Side-chain requirements for a minibinder against a Thermoproteus HTH domain protein

A binder for the bacterio-opsin activator HTH domain protein of Thermoproteus faces a mixed chemical problem. The site is mostly helical, with aliphatic and aromatic side chains lying among lysines and arginines, so a partner must cover nonpolar surface while leaving charged groups solvated or paired. Every structure and outcome described here comes from computation, and none from a binding experiment.

Target sequence: MKFLRVRLRACDALPRDALAHLGFKIEGDRVRHVVLTPRGPVTVSKKCDECIFYKLISGSYVYGAPSIHNGVIKVVVADTRPARRILAEHRQQVISVERLRPASLVLTSKQREVLSAMASGGSISLIARASSRSKVAVYKLFRKTLKKVVELI

Starting binder sequence: NEEIRRKIKQIRELASSPDPDIEKIKRLAYQVLDLAENTYSDESFDDLTELGTILYKLLEKNQ

Co-folded model of the target and the binder:
Amino acid sequence: MKFLRVRLRACDALPRDALAHLGFKIEGDRVRHVVLTPRGPVTVSKKCDECIFYKLISGSYVYGAPSIHNGVIKVVVADTRPARRILAEHRQQVISVERLRPASLVLTSKQREVLSAMASGGSISLIARASSRSKVAVYKLFRKTLKKVVELI
Amino acid sequence: NEEIRRKIKQIRELASSPDPDIEKIKRLAYQVLDLAENTYSDESFDDLTELGTILYKLLEKNQ
Repeated sequence: MKFLRVRLRACDALPRDALAHLGFKIEGDRVRHVVLTPRGPVTVSKKCDECIFYKLISGSYVYGAPSIHNGVIKVVVADTRPARRILAEHRQQVISVERLRPASLVLTSKQREVLSAMASGGSISLIARASSRSKVAVYKLFRKTLKKVVELI
Repeated sequence: NEEIRRKIKQIRELASSPDPDIEKIKRLAYQVLDLAENTYSDESFDDLTELGTILYKLLEKNQ
């Protein structure tokens, strides 16, 4: 099965200063988002009848948790005819569509975030402060993430 | 730790090849990660960061 990484414009209901997306739940015609802000986690519930995000998560197979950064929601969906139709119908909300290889799908968002922070040249102290974790916790997470990467190469 | 650094040097040299021996790189990488299991120093973190950079580049080539 093939997958698409889709970048969508986040709706105005989501906090502009969101640091991370912690999860979502579909509740009828509403989507409950839990996002991390500088003031802590907040829950946002919105009725999203015409929202591309709602249509994708309701009508397509979603792989992993979505992420949010700078007003952009990233989501991974199965590359199916219905999913592509939804993307075409809501083109104004779509920033980009990338086709993913299966190997890239086995890393979690958390594991990808740790690898990205490392690639940016962060020290263990800086990464620990930015993620509100101890140095030991960051080290253990990073080592565990690298063991996963070794499995995938 | 000199053993960790020596193994990372070997991994770096193998990964620089146009057709790297992935299985040997995997074995060496597991050995480094095992040696680093309970070492929580800035030096060990720097070593693992170098390893991660090499492995991440290899992973991107396969995508």

The binder has 63 residues, and every residue numbered above 100 belongs to the target. Each round mutates the reference, meaning the best design so far, which is initially the starting binder.

1. The first round makes L33→K + F45→V + L55→I + L59→K. In the reference, L33 lies against target L146 and K147, F45 against S123, I124, Y139 and F142, and L59 against L152 and I153, while L55 only grazes the site. The variant is predicted to bind far worse and cannot be placed reliably on the target. Putting charges at two nonpolar contacts while shrinking a third is a plausible cause, although the effects cannot be separated.

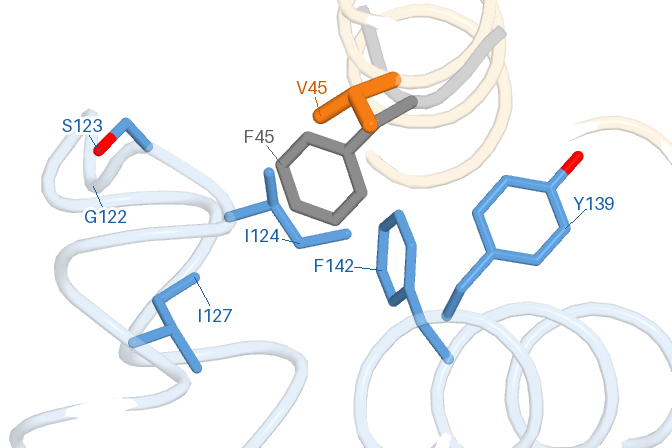
F45→V beside target I124, Y139 and F142, with the old side chain in gray, the new one in orange and target residues in blue. Here and below, any dashes link polar atoms that lie close in one sampled model; the discussion ignores those that don't recur across predictions.

2. E37→K reverses the charge of a helix 2 residue that forms a salt bridge with target R143. The predicted effect is neutral, and E37 stays. K37 still rests against R143 without the ion pair, and binder F45 loses contact with S123. The salt bridge apparently contributes little, perhaps because water competes for both charges.

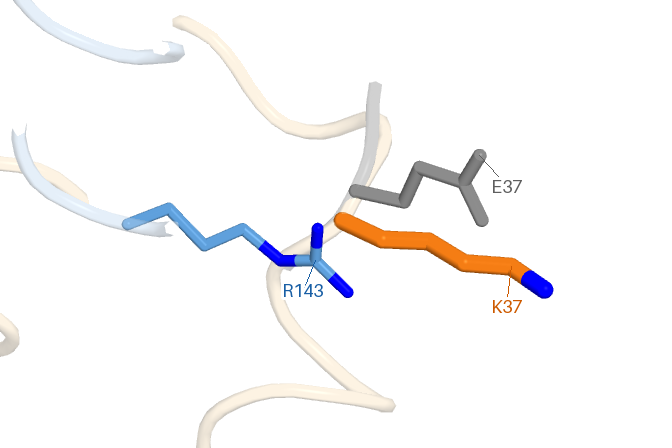
E37→K beside target R143.

3. L33→Y + E37→M + F45→I + G52→A alters the leucine on target L146 and K147, the partner of R143, the ring against Y139 and F142, and a glycine near M118 and L146. The combination is expected to reduce affinity and is set aside. A52 reaches F142, but I45 keeps only I124 and Y139, the salt bridge disappears, and the backbone hydrogen bonds from binder positions 33 and 36 are lost. Binder Y40 also leaves V136 and K140, suggesting a shift in seating that new contacts on helix 3 do not repay.

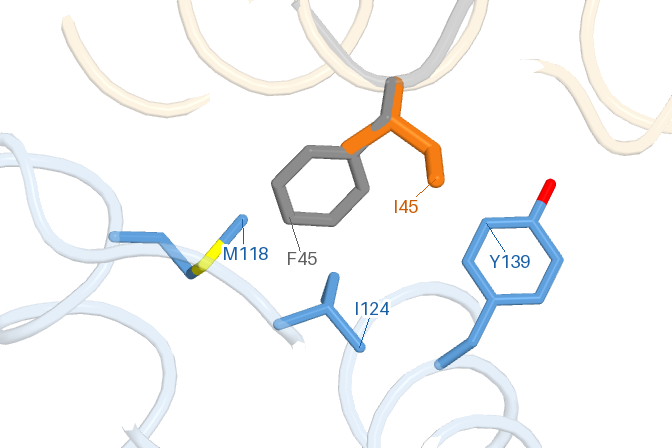
F45→I with target M118, I124 and Y139.

4. In Y30→L + E37→R + Y40→A + L48→Y, the original residues contact target V150 (Y30), R143 (E37), V136, Y139 and K140 (Y40), and Y139 and F142 (L48). The predicted effect is negative, so the reference stands. Y48 adds R143 and L146, and L30 retains V150, but A40 touches only Y139, and R37 brings positive charge close to R143 and K147. Since lysine is tolerated at 37, loss of the Y40 ring may matter more than repulsion.

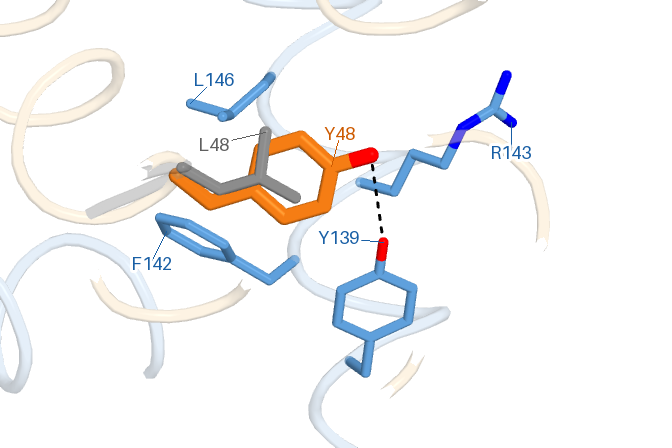
L48→Y among target Y139, F142, R143 and L146.

5. I22→V removes one carbon from a helix 2 side chain resting on target I153. Predicted affinity is essentially unchanged, and I22 is retained. Valine still reaches I153, which probably explains the tolerance, and a new contact between binder Y56 and target A119 brings no evident benefit.

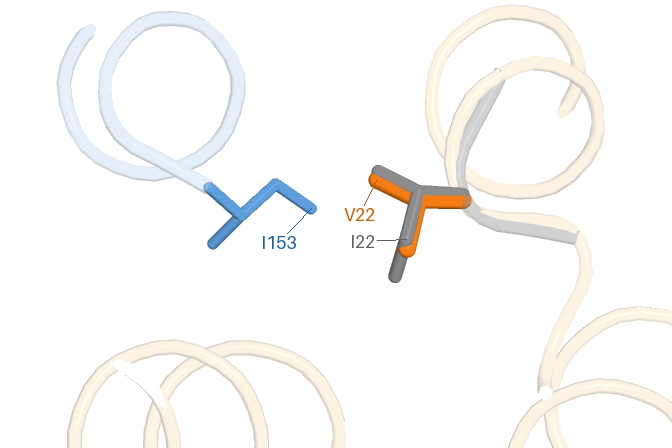
I22→V next to target I153.

6. L33→A shortens the helix 2 leucine that sits on target L146 and K147 and hydrogen-bonds through its backbone to R143. This mutation is expected to hurt severely and is not kept. No dependable binding geometry emerges. Because alanine has the same backbone groups and suits a helix, the likely loss is the leucine's nonpolar bulk, which may anchor this part of the interface.

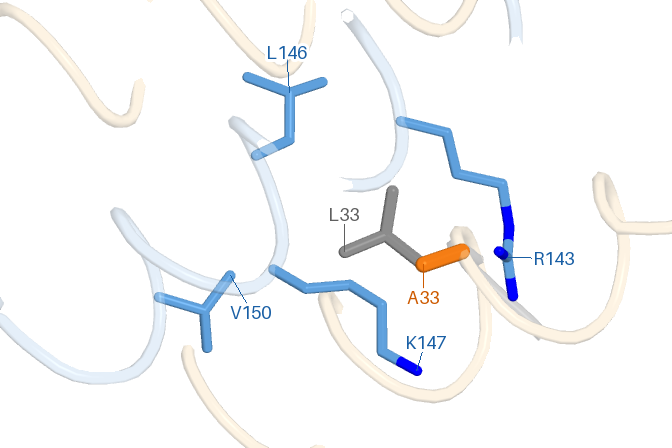
L33→A with target R143, L146, K147 and V150.

7. L51→M changes a helix 3 residue that only brushes target L146. The variant is predicted to bind about as well as the reference, which keeps L51. Methionine makes the same marginal contact, so a more flexible nonpolar chain seems to offer nothing extra here.

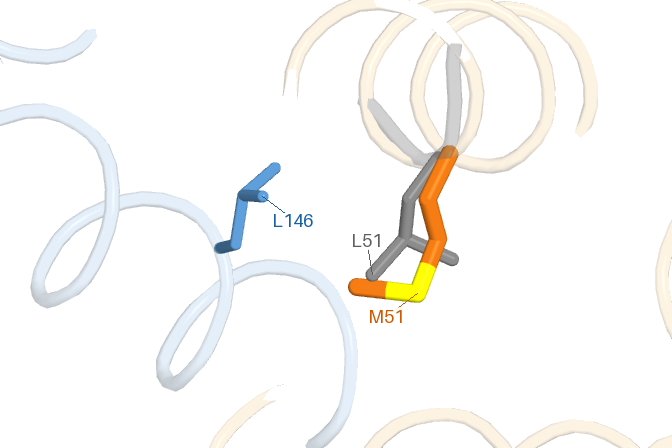
L51→M near target L146.

8. The next set is Y30→I + L33→T + D42→G + N62→Q. Y30 covers target V150, L33 covers L146 and K147, D42 skims I124 and K135, and the N62 backbone hydrogen-bonds to R101. The predicted effect is strongly negative, and the set is dropped. With no trustworthy model of the complex, the explanation is indirect: threonine, like alanine, may be too short at 33, and glycine may destabilize helix 3.

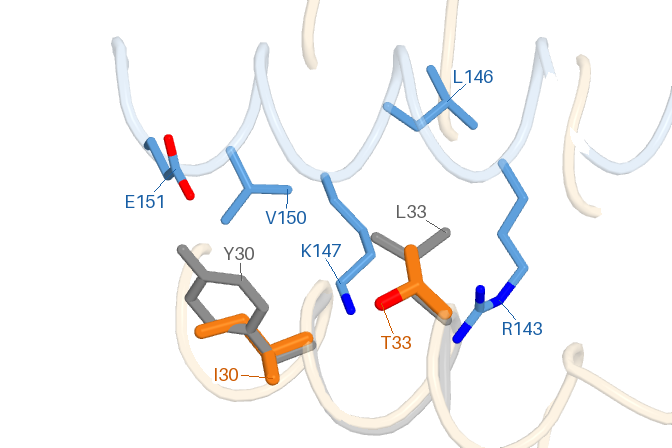
L33→T + Y30→I facing target R143, L146, K147 and V150.

9. L33→F + A36→Y + L48→D + L55→F introduces three rings and a carboxylate. Beforehand, L33 contacts target L146 and K147, the A36 backbone hydrogen-bonds to Y139, L48 lies on Y139 and F142, and L55 is barely engaged. The variant is predicted to bind worse and is discarded. F33 and F55 both reach V150, while D48 hydrogen-bonds to Y139 and pairs with R143. However, E37 loses R143, and the backbone bonds at 33 and 36 vanish. The cost of desolvating aspartate beside F142 may outweigh its new polar interactions.

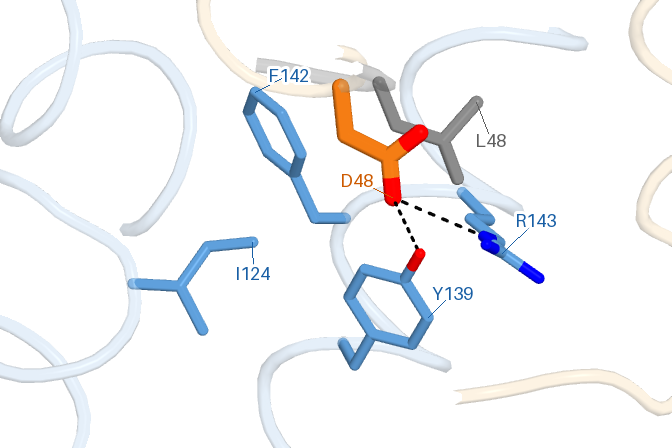
L48→D among target I124, Y139, F142 and R143.

10. Y30→V + E37→W + F45→Y + G52→Y replaces the tyrosine on target V150, the glutamate paired with R143, the phenylalanine by I124 and Y139, and the glycine near M118. These mutations are expected to reduce affinity, leaving the reference in place. Y45 hydrogen-bonds to the G122 backbone and Y52 meets L115, F142 and L146. Meanwhile V30 nearly loses V150, the salt bridge goes, and binder Y40 moves from V136 and K140 to I124 and K135. As in round 3, a side chain at 52 accompanies displacement of Y40, so added bulk there may disturb the fit.

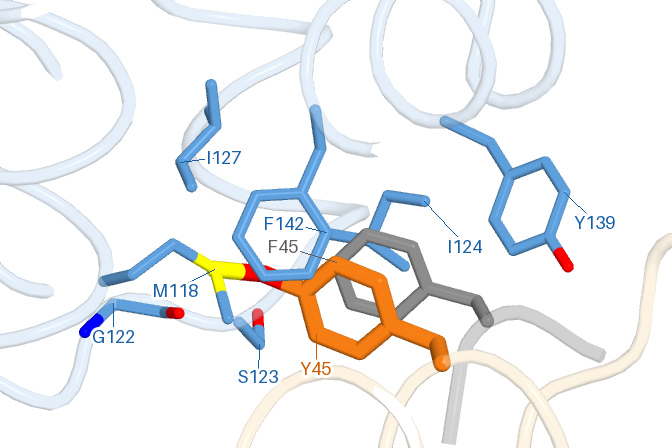
F45→Y with target M118, G122, I124, Y139 and F142.

11. L33→M + E37→K + L59→I + N62→F acts on residues contacting, in turn, target L146 and K147, R143, L152 and I153, and R101. Binding is predicted to be much worse, and the reference is unchanged. The binder's placement is too uncertain to yield contacts. E37→K is neutral alone, so suspicion falls on the others, particularly the change at the sensitive position 33, where shape may matter as well as hydrophobicity.

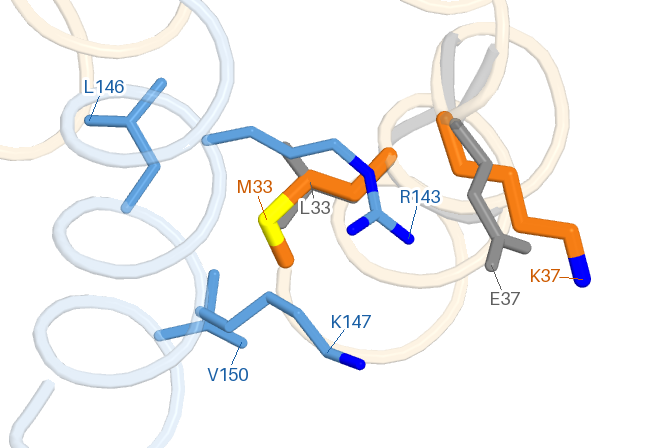
L33→M + E37→K beside target R143, L146, K147 and V150.

12. In Y40→K + L55→D + K61→L + Q63→N, only Y40 starts with substantial contacts, to target V136, Y139 and K140. L55 lightly touches L146, V149, V150 and I153, Q63 skims R101, and K61 has no stable partner. The set is expected to hurt greatly and is rejected. No convincing complex is obtained, possibly because the loop loses its aromatic contact while aspartate puts a charge into nonpolar surroundings.

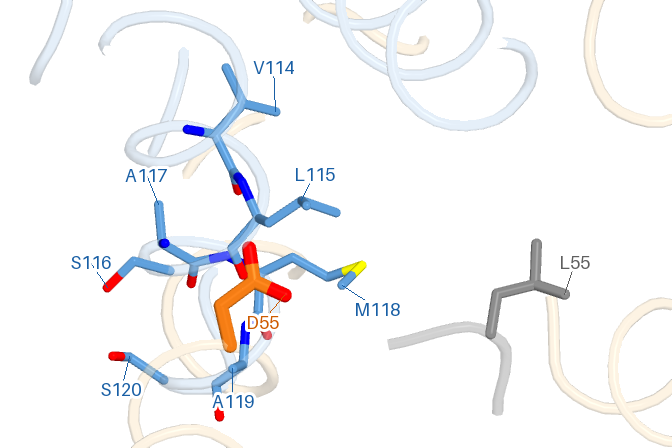
L55→D shown with target residues V114 to S120.

13. Y56→K replaces a helix 3 ring that leans on target L115. The predicted effect is negligible, and Y56 remains. Lysine makes no persistent contact with the target, which suggests that the L115 contact is dispensable.

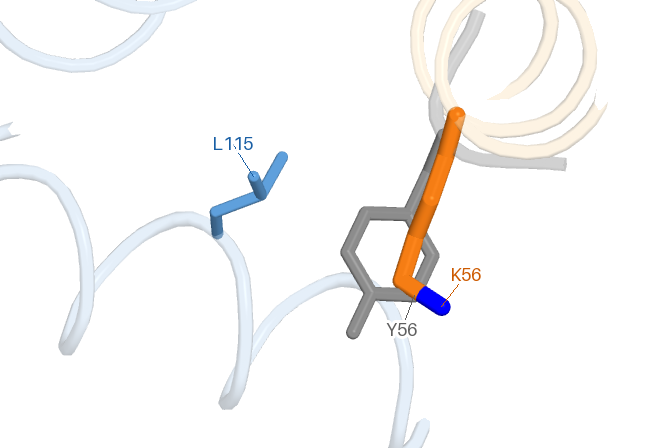
Y56→K near target L115.

14. T49→E lengthens a helix 3 residue that touches target M118 and gives it a negative charge. It is expected to enhance affinity, and the variant becomes the reference. E49 keeps M118, extends to S123 and I124, and hydrogen-bonds to the I124 backbone. Nearby, binder F45 exchanges S123 for K135, L48 gains R143, and L51 settles onto L146. The likely advantage is reach, since glutamate can bring an acceptor to a backbone amide that threonine leaves unengaged.

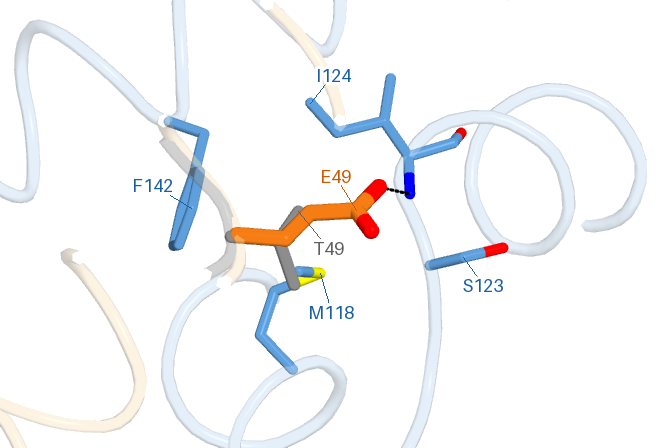
T49→E with target M118, S123, I124 and F142.

15. F45→Y + N62→A is made in the E49 background, where F45 contacts target I124, K135 and Y139, and N62 just brushes L152 and I153. The pair is predicted to bind better, and both mutations are carried forward. Each new residue has the same neighbours as the old, so the contacts do not explain the gain. A more easily solvated ring or alanine's preference for helices could contribute.

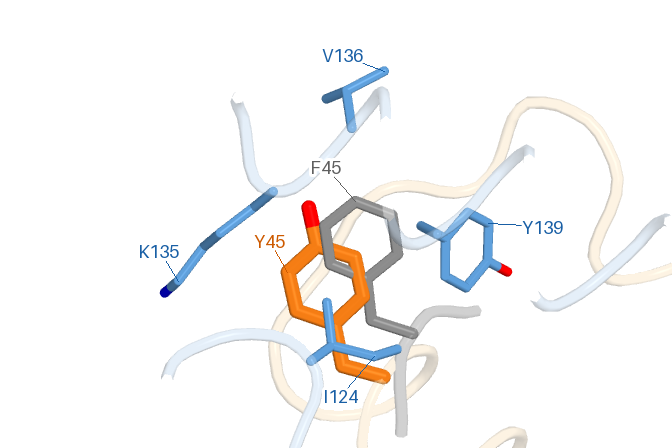
F45→Y among target I124, K135, V136 and Y139.

16. S17→Q + D19→R + E37→K + T53→R changes three residues without lasting target contacts, along with the glutamate paired with target R143. The predicted effect is positive, and all four enter the reference. K37 lies against R143 with no salt bridge, R53 grazes M118, and binder L55 loses a contact with V150. None of this accounts for the improvement, and no single mutation can be credited, although the salt bridge again appears unnecessary.

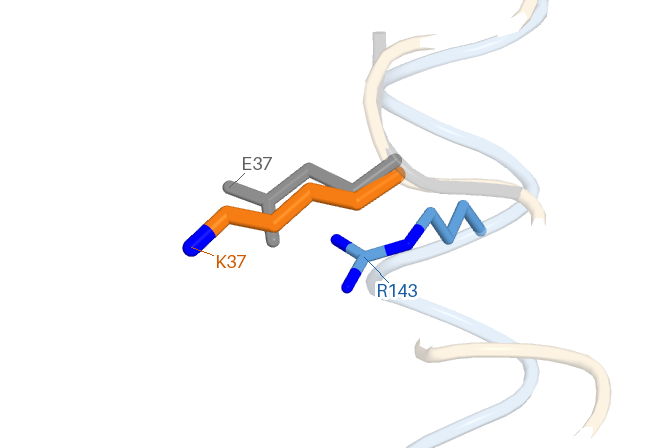
E37→K next to target R143.

17. N1→M + R12→A alters the binder's amino terminus and helix 1, at positions that do not steadily touch the target. Affinity is expected to stay about the same, and neither mutation is adopted. The new residues also lie outside the interface, which probably explains the indifference.

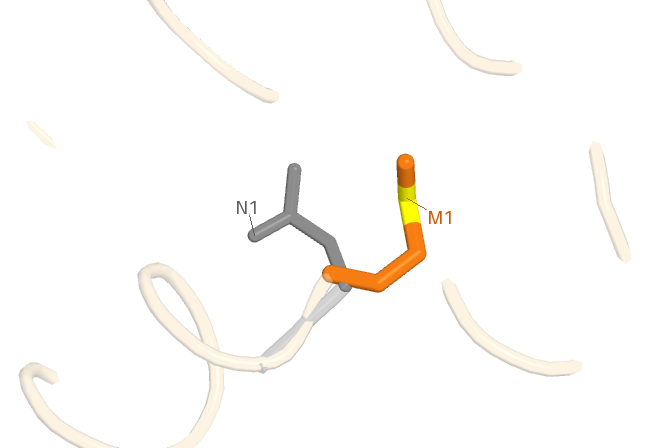
N1→M, with no target residue close enough to be drawn.

The best design overall is the reference from round 16, carrying S17→Q + D19→R + E37→K + F45→Y + T49→E + T53→R + N62→A. It is predicted to bind far better than the starting binder, and its interface is modelled with confidence.

Final binder sequence: NEEIRRKIKQIRELASQPRPDIEKIKRLAYQVLDLAKNTYSDESYDDLEELGRILYKLLEKAQ

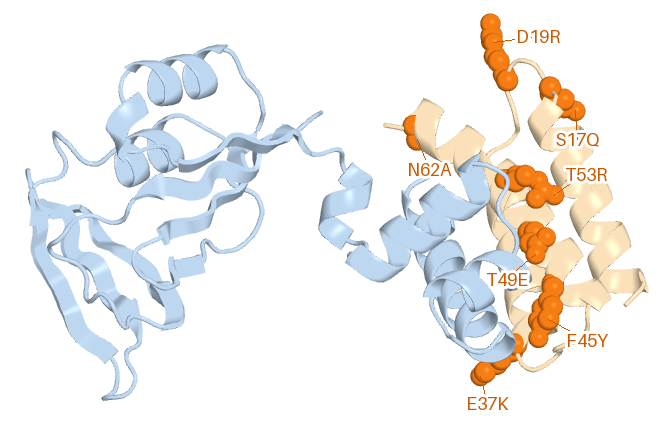
The final complex, with the target in pale blue, the binder in pale orange and side chains that differ from the start as orange spheres.

The predictions favor a closely fitted nonpolar face, supplemented by hydrogen bonds to the target's backbone. The clearest preferences, each isolated by a single mutation, are leucine at binder position 33, against target L146 and K147, and glutamate at 49, reaching the I124 backbone. Evidence from combined mutations supports surrounding target Y139 with tyrosines at 40 and 45 and leucine at 48. It also supports keeping leucines at 55 and 59 along the nonpolar stretch from target L146 to I153.

Positions 22 and 51 tolerate conservative changes, and 37 and 56 accept lysine, so pairing a charge with target R143 appears optional. The predictions argue against replacing L33, since every variant that does so fares worse. Less directly, they disfavor removing the ring at 40, adding bulk at 52, and placing charges at 48, 55 or 59. Extra contacts from larger side chains are not expected to help when they come at the expense of the existing fit.